The target is a pyridoxamine 5'-phosphate oxidase family protein from Eubacteriales Family XIII. Incertae Sedis: MKEIINFLEQNKFGNLATSADGQPYVRPFEYGFKTDDGVFFYTSDDKAVYSQLQSNPKASFCATDENLTYVQLTGDVKFTDDKKYKDMMIQNSRNASKIYQSADNPQFKVFYMPHGHAMMHKHEGGYVCDENF

The starting design is a 93-residue minibinder: MTSSERLKATVEKYGLDMMEDFDEYDLQDAGEIAAILFQHSLINPKIDPKVVEAARKLRKAAKIYFGKKKGEVTEEEVEELLEEFLDAVEAAQ

Folding the sequences together gives this model.
């Protein structure tokens, strides 16, 4: 898990997959941070991804680096209003900080995968790492 | 146009809503815009390959320069790649 988290810390942008009413959706997205409680992301309550996750709280996130190595995270998601995690997101994301200014912004929503599956595939050498978290 | 104004136009052109409406876009933001655009290109085949390659180069250089202090990439090198990226964006449909 440590190599996977290090990859995500070095390659924070990827694509997030969601689904609602049997329809899949995907868009560019930002990994926030990891704690013992899970892997954290953010969004705004006026985005389609928010509505999709409210109706079907399942997601997959894939980040790919310039060498075509990628990490995939898959799991159920939970939203949290806990100011602790909203503050951590402001501290860990330049973009969240610039967009929302502070944890007090009512549109600013944090969600996380408390558990799930993580995999890493290295383009060169065919190395695969596969773990639950 | 300043680099910041050109970056704002790039964000708008590709609908990069994760970075829209900043007052100003600095060199670190440029690296993130390039990273996001590279990810977008993996799910959107209509992005001009020249733009994708320029984004990949800028993202790689910015990751080194703004990451830990290895000094393998200078600010001037990142700025040159930013100019190439912006030129490619502006030349693309």
């Amino acid at each position: 898990m440590k190599e996977i988290i290090n990859f995500l810390e070095q390659n924070k942008f990827g694509n997030l997959a969601t689904s609602a009413d049997g329809q899949p959706y995907v868009r560019p997205f930002e990994y926030g941070f990891k704690t013992d409680d899970g892997v954290f992301f953010y969004t705004s309550d006026d985005k389609a991804v928010y509505s999709q996750l409210q109706s079907n709280p399942k997601a997959s996130f894939c980040a790919t680096d310039e060498n075509l190595t990628y990490v995939q995270l898959t799991g159920d998601v939970k939203f949290t209003d806990d100011k602790k995690y909203k503050d951590m997101m402001i501290q860990n994301s330049r973009n969240a900080s610039k967009i929302y200014q502070s944890a007090d912004n009512p549109q600013f929503k944090v969600f996380y995968m408390p558990h799930g599956h993580a995999m890493m595939h290295k383009h060169e050498g065919g190395y695969v790492c596969d773990e639950n978290f | 146009m300043t680099s910041s104004e050109r970056l704002k136009a790039t964000v708008e052109k590709y609908g990069l809503d994760m970075m829209e409406d900043f007052d100003e876009y600095d060199l670190q933001d440029a690296g993130e815009i390039a990273a996001i655009l590279f990810q977008h290109s993996l799910i959107n085949p209509k992005i001009d390959p020249k733009v994708v390659e320029a984004a990949r180069k800028l993202r790689k250089a910015a990751k080194i320069y703004f990451g830990k202090k290895k000094g393998e990439v200078t600010e001037e090198e990142v700025e040159e790649l930013l100019e190439e990226f912006l030129d490619a964006v502006e030349a693309a449909q």

The site on the target combines nonpolar side chains (Phe13, Val26, Pro28, Phe29) with accessible backbone at Phe13 and Thr64. Around these lie the basic Lys47, Arg94 and Lys98, and a polar patch formed by Asn11 and Glu66. The binder covers this surface with helix 2, the loop before it, and helix 3.

All structures, and all judgments of whether an edit strengthens, weakens or maintains binding, are computed rather than measured. Each trial edits the incumbent, the best design so far.

## Trial 1: E20F+D29Q

The binder's loop residue Glu20 forms a salt bridge with target Lys47, while Asp29 in helix 2 pairs with target Arg94 and Lys98. With both acids replaced, the variant scores far below the incumbent and has no reliably modelled pose. Lost charge pairing is a likely cause, though the two edits cannot be separated.

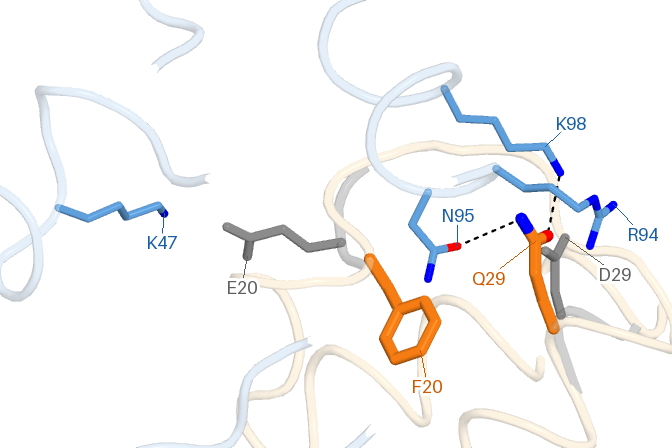
E20F+D29Q is shown near target Lys47, Arg94, Asn95 and Lys98, with old side chains gray, new ones orange and target residues blue. Each close-up shows one of several predicted models, with close polar atoms joined by dashes; the text counts only contacts that most of the models share.

## Trial 2: M19L+E32W

Binder Met19, in the loop, rests against target Asn95. Glu32 in helix 2 lies on target Phe13, pairs with Arg94 and hydrogen-bonds to Asn95. Together the edits are predicted to be severely damaging, leaving the binder's placement uncertain. Tryptophan cannot keep the salt bridge, but the leucine may also contribute.

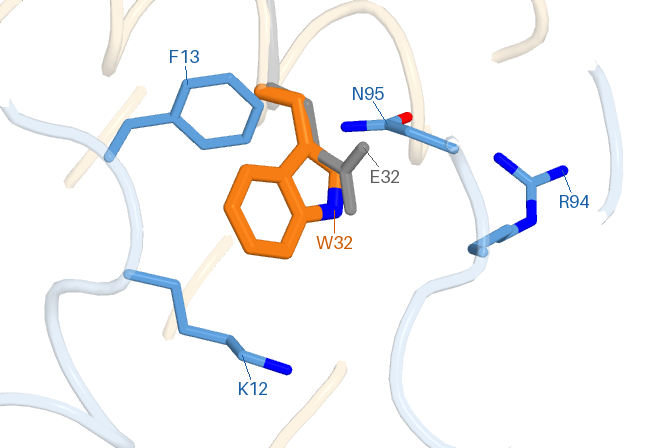
E32W is shown with target Lys12, Phe13, Arg94 and Asn95.

## Trial 3: M19F

Binder Met19, which touches target Asn95, now changes alone. The variant scores below the incumbent. Phe19 reaches target Phe13 as well as Asn95, and binder Ile36 gains target Pro28, but binder Ala35 loses Phe13. The rigid ring may disturb how helix 2 sits.

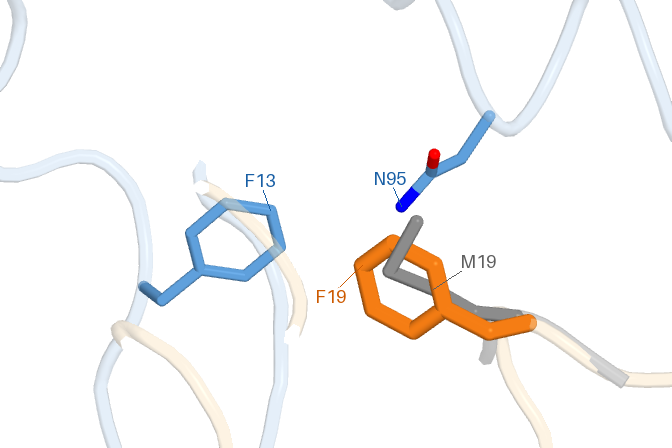
M19F appears beside target Phe13 and Asn95.

## Trial 4: R56S

Arg56 in binder helix 3 lies against target Glu66 and hydrogen-bonds to its backbone. Serine here is predicted to be damaging. It keeps no consistent target contact, probably because it is too short to span the gap.

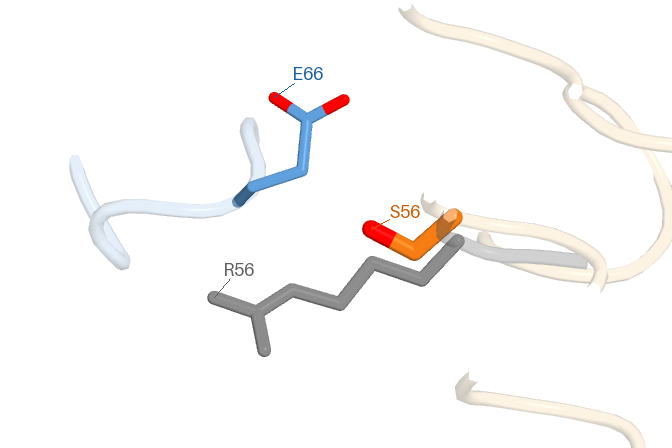
R56S is drawn with target Glu66.

## Trial 5: Q39K

Gln39 in binder helix 2 hydrogen-bonds to the target backbone at Phe13 and Thr64, touches Phe13 and Gly14, and bonds through its own backbone to target Asn15. Lysine scores far below the incumbent, and no dependable complex emerges. An amide can both donate and accept hydrogen bonds, so a longer, charged side chain that only donates may fit poorly.

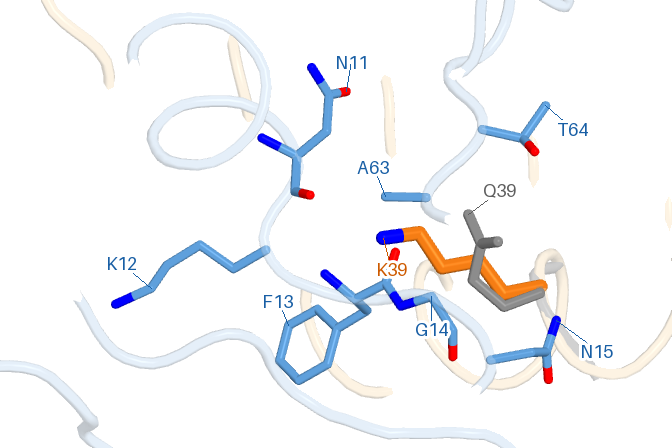
Q39K is overlaid on the earlier design's pose, near target Phe13, Gly14, Asn15 and Thr64.

## Trial 6: I36F

Ile36 in binder helix 2 sits against target Phe13. Enlarging it is predicted to be severely damaging. Phe36 adds target Pro28 and Phe29, and binder Ile43 also gains Pro28. However, binder Met18, Phe22 and Gln28 lose, respectively, packing with target Pro28, packing with Lys98 and a hydrogen bond to Arg94. The ring seems to make room at its neighbours' expense.

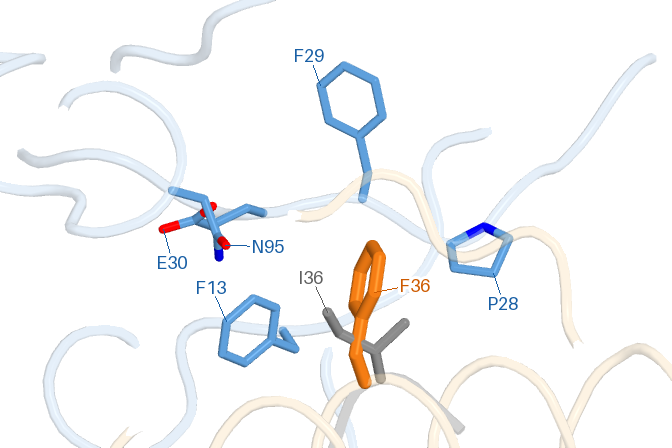
I36F is shown among target Phe13, Pro28, Phe29, Glu30 and Asn95.

## Trial 7: A35S

Ala35 in binder helix 2 also touches target Phe13. Serine scores about level with the incumbent and is not carried forward. It keeps that contact, suggesting that either small residue fits, although binder Lys60 loses touch with target Glu66.

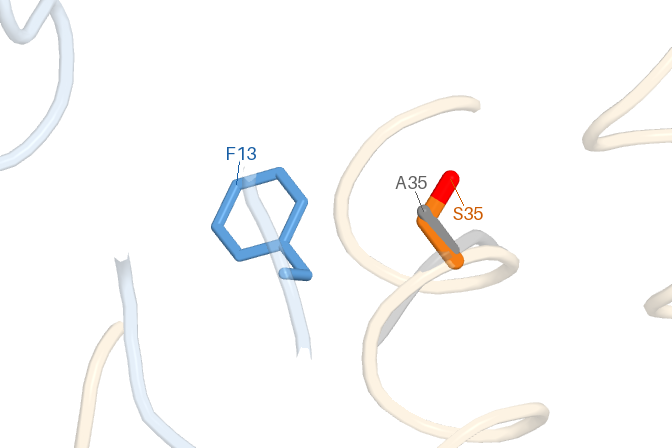
A35S appears next to target Phe13.

## Trial 8: E32R

This edit reverses the charge of binder Glu32, the partner of target Phe13, Arg94 and Asn95. The result scores far below the incumbent, with no trustworthy binding geometry. Arginine probably replaces a salt bridge with repulsion from target Arg94 and nearby Lys98, and it adds bulk too.

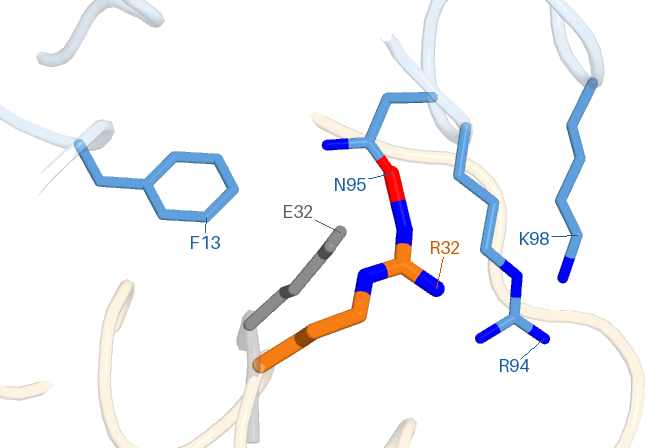
E32R is drawn with target Phe13, Arg94, Asn95 and Lys98.

## Trial 9: R59H

From binder helix 3, Arg59 hydrogen-bonds to target Asn11. The edit is predicted to be damaging. Histidine only grazes target Asn11 and Glu66, likely for lack of reach. Farther away, binder Met19 and Phe22 lose target Asn95 and Lys98 respectively, and binder Gln28 loses its hydrogen bond to target Arg94.

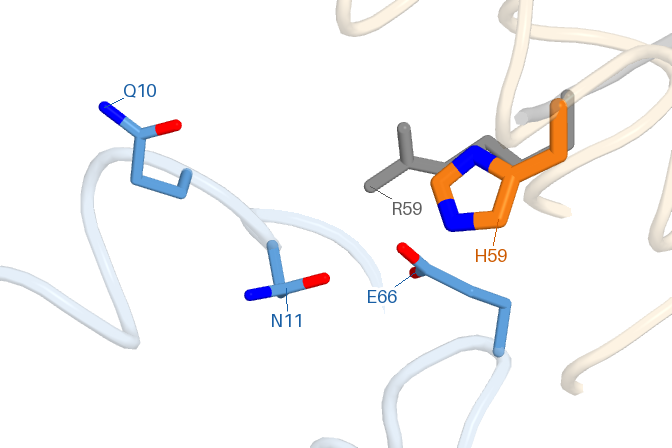
R59H is shown near target Gln10, Asn11 and Glu66.

## Trial 10: F38I

Phe38 in binder helix 2 makes only glancing contact with target Thr64, Asp65 and Leu68. Isoleucine scores below the incumbent and has no persistent target contact. Hydrogen bonds from binder Gln39 to target Phe13 and from binder Arg59 to target Asn11 disappear, as does binder Lys60's contact with target Glu66. The ring may help position these residues.

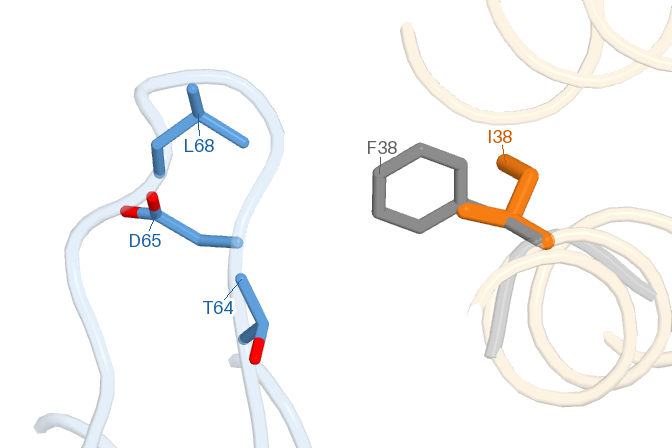
F38I appears with target Thr64, Asp65 and Leu68.

## Trial 11: I43D

Ile43 in binder helix 2 nestles against target Asn15, Val26 and Arg27. Aspartate is predicted to be severely damaging, and the binder can no longer be placed reliably. Despite the nearby arginine, this spot appears to favor nonpolar packing over a charge that is costly to remove from water.

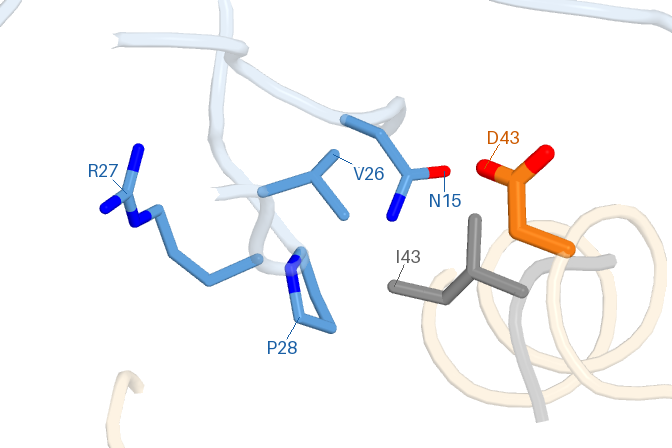
I43D is shown beside target Asn15, Val26, Arg27 and Pro28.

## Trial 12: K60G

Lys60 in binder helix 3 leans on target Glu66. Glycine is predicted to be tolerated, and the incumbent stays. The contact vanishes, so it probably contributes little.

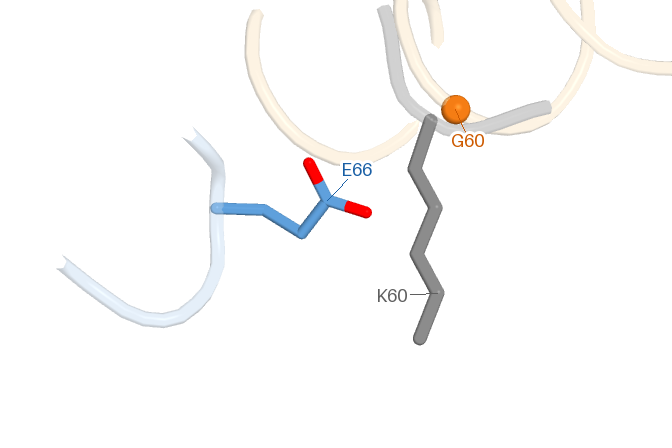
K60G is drawn near target Glu66.

## Trial 13: Q39D

An acid replaces binder Gln39, which bonds to the target backbone at Phe13 and Thr64. This variant scores far below the incumbent and yields no convincing pose. Charged aspartate cannot donate side-chain hydrogen bonds and may be repelled by backbone carbonyls. Both charges tried here now fare badly.

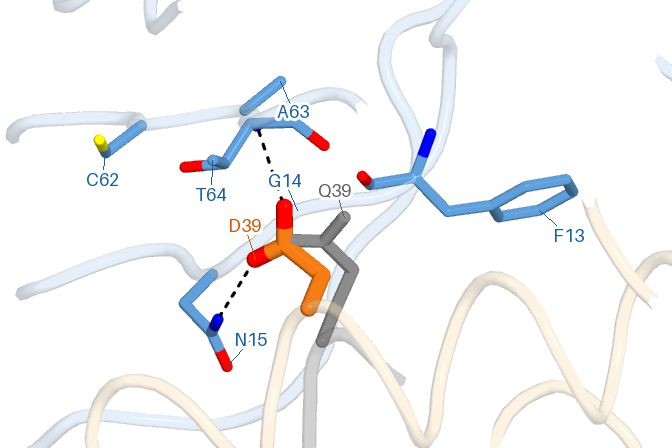
Q39D appears among target Phe13, Gly14, Asn15 and Thr64.

## Trial 14: E24D

Glu24 in the binder loop just brushes target Lys98. Aspartate scores on a par with the incumbent and is not adopted. Its contact is equally marginal, suggesting that the acid's length matters little here.

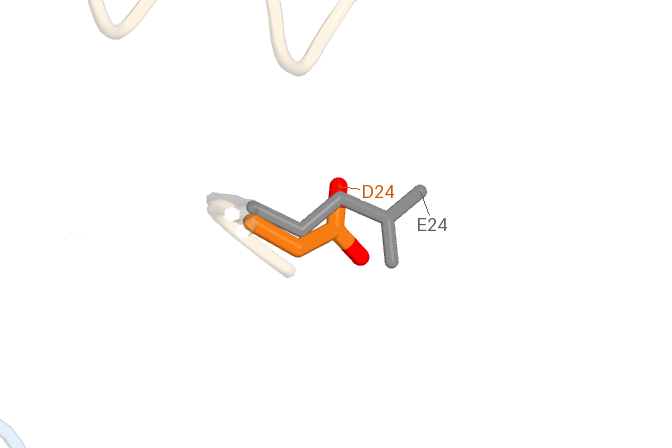
E24D is shown with no target residue close enough to draw.

## Trial 15: D26Q

Asp26 in the binder loop forms a salt bridge with target Arg94. Neutralizing it is predicted to be tolerated, leaving the incumbent in place. Glutamine only skims target Arg94 and Lys98, and binder Met19 loses target Asn95. Binder Asp29 and Glu32 may supply enough charge pairing without this bridge.

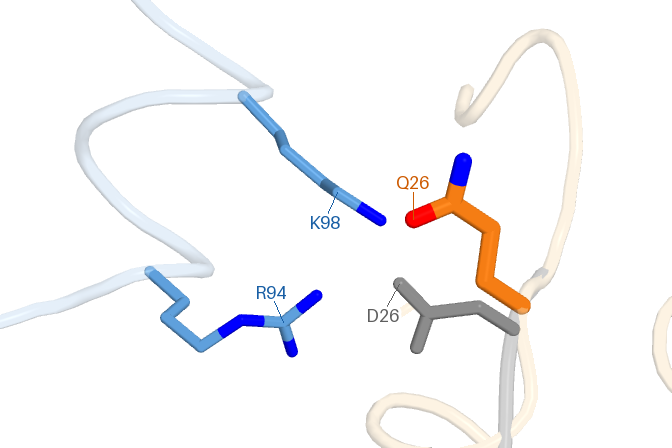
D26Q is drawn with target Arg94 and Lys98.

## Trial 16: H40Y+K68P

His40 in binder helix 2 rests on target Pro28, while binder Lys68, in a loop, has no regular target contact. The pair scores above the incumbent, and both edits are carried forward. Tyr40 still meets Pro28, and Pro68 remains off the interface. Tyrosine may offer the target proline a better aromatic face, or Pro68 may stiffen its loop; neither effect is isolated.

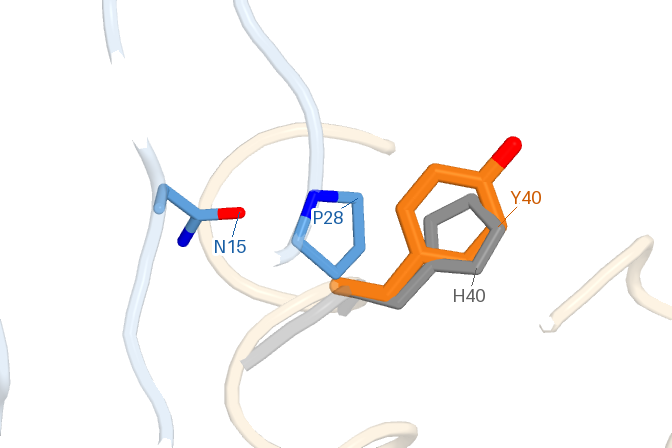
H40Y is shown beside target Asn15 and Pro28.

## Trial 17: Y40R

Arginine replaces the new incumbent's Tyr40, which lies against target Pro28. The edit is predicted to be damaging. Arg40 hardly meets Pro28, and binder Met18 loses contact with target Glu30. A ring, whether histidine or tyrosine, seems to cover the proline better than a flexible charged chain.

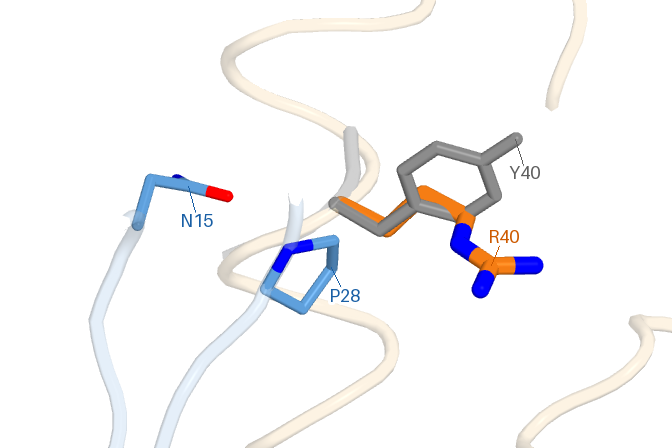
Y40R is shown beside target Asn15 and Pro28.

## Trial 18: Q39N

Binder Gln39, bonded to the target backbone at Phe13 and Thr64, is shortened by one methylene. This is predicted to be advantageous, and the variant becomes the incumbent. Asn39 keeps those hydrogen bonds, the backbone bond to target Asn15 and the contact with Gly14, while its packing shifts from target Phe13 to Thr64. Binder Phe38 also gains target Glu66. The shorter neutral amide probably fits more snugly while preserving chemistry that lysine and aspartate lack.

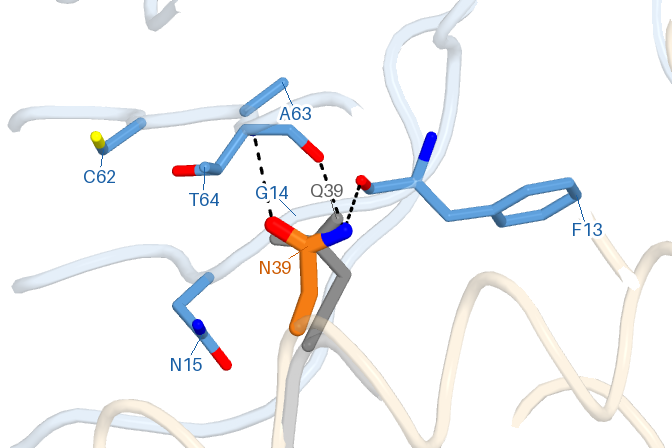
Q39N appears among target Phe13, Gly14, Asn15 and Thr64.

## The final design and what the target favors

The best design carries Q39N+H40Y+K68P and scores far above the start: MTSSERLKATVEKYGLDMMEDFDEYDLQDAGEIAAILFNYSLINPKIDPKVVEAARKLRKAAKIYFGPKKGEVTEEEVEELLEEFLDAVEAAQ

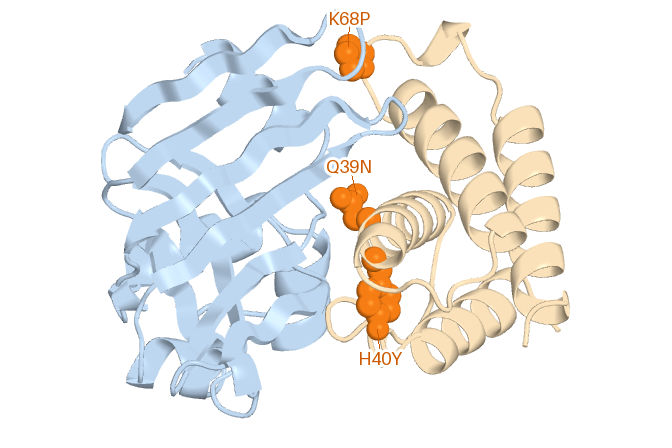
The whole final complex has the target in pale blue and the binder in pale orange, with side chains that differ from the start as orange spheres.

The predictions favor an interface carried by binder helix 2. Position 39 suits a neutral amide, preferably asparagine, that bonds to the target backbone. Position 40 suits an aromatic ring against target Pro28, with tyrosine favored in the company of binder Pro68. The predictions also support keeping binder Glu32 opposite target Arg94, nonpolar Ile43 against target Val26, and Phe38 as a likely support. Around target Phe13, they favor isoleucine at binder position 36 and accept alanine or serine at 35.

On the flanks, the predictions favor the binder's flexible Met19 and the long reach of its Arg56 and Arg59 toward target Glu66 and Asn11. Binder Glu20 and Asp29 are best not removed together, whereas positions 24, 26 and 60 tolerate the edits tried. The binder changes to avoid are charge at 39, aspartate at 43, arginine at 32 or 40, and phenylalanine at 19 or 36, where new contacts come with weaker predicted binding.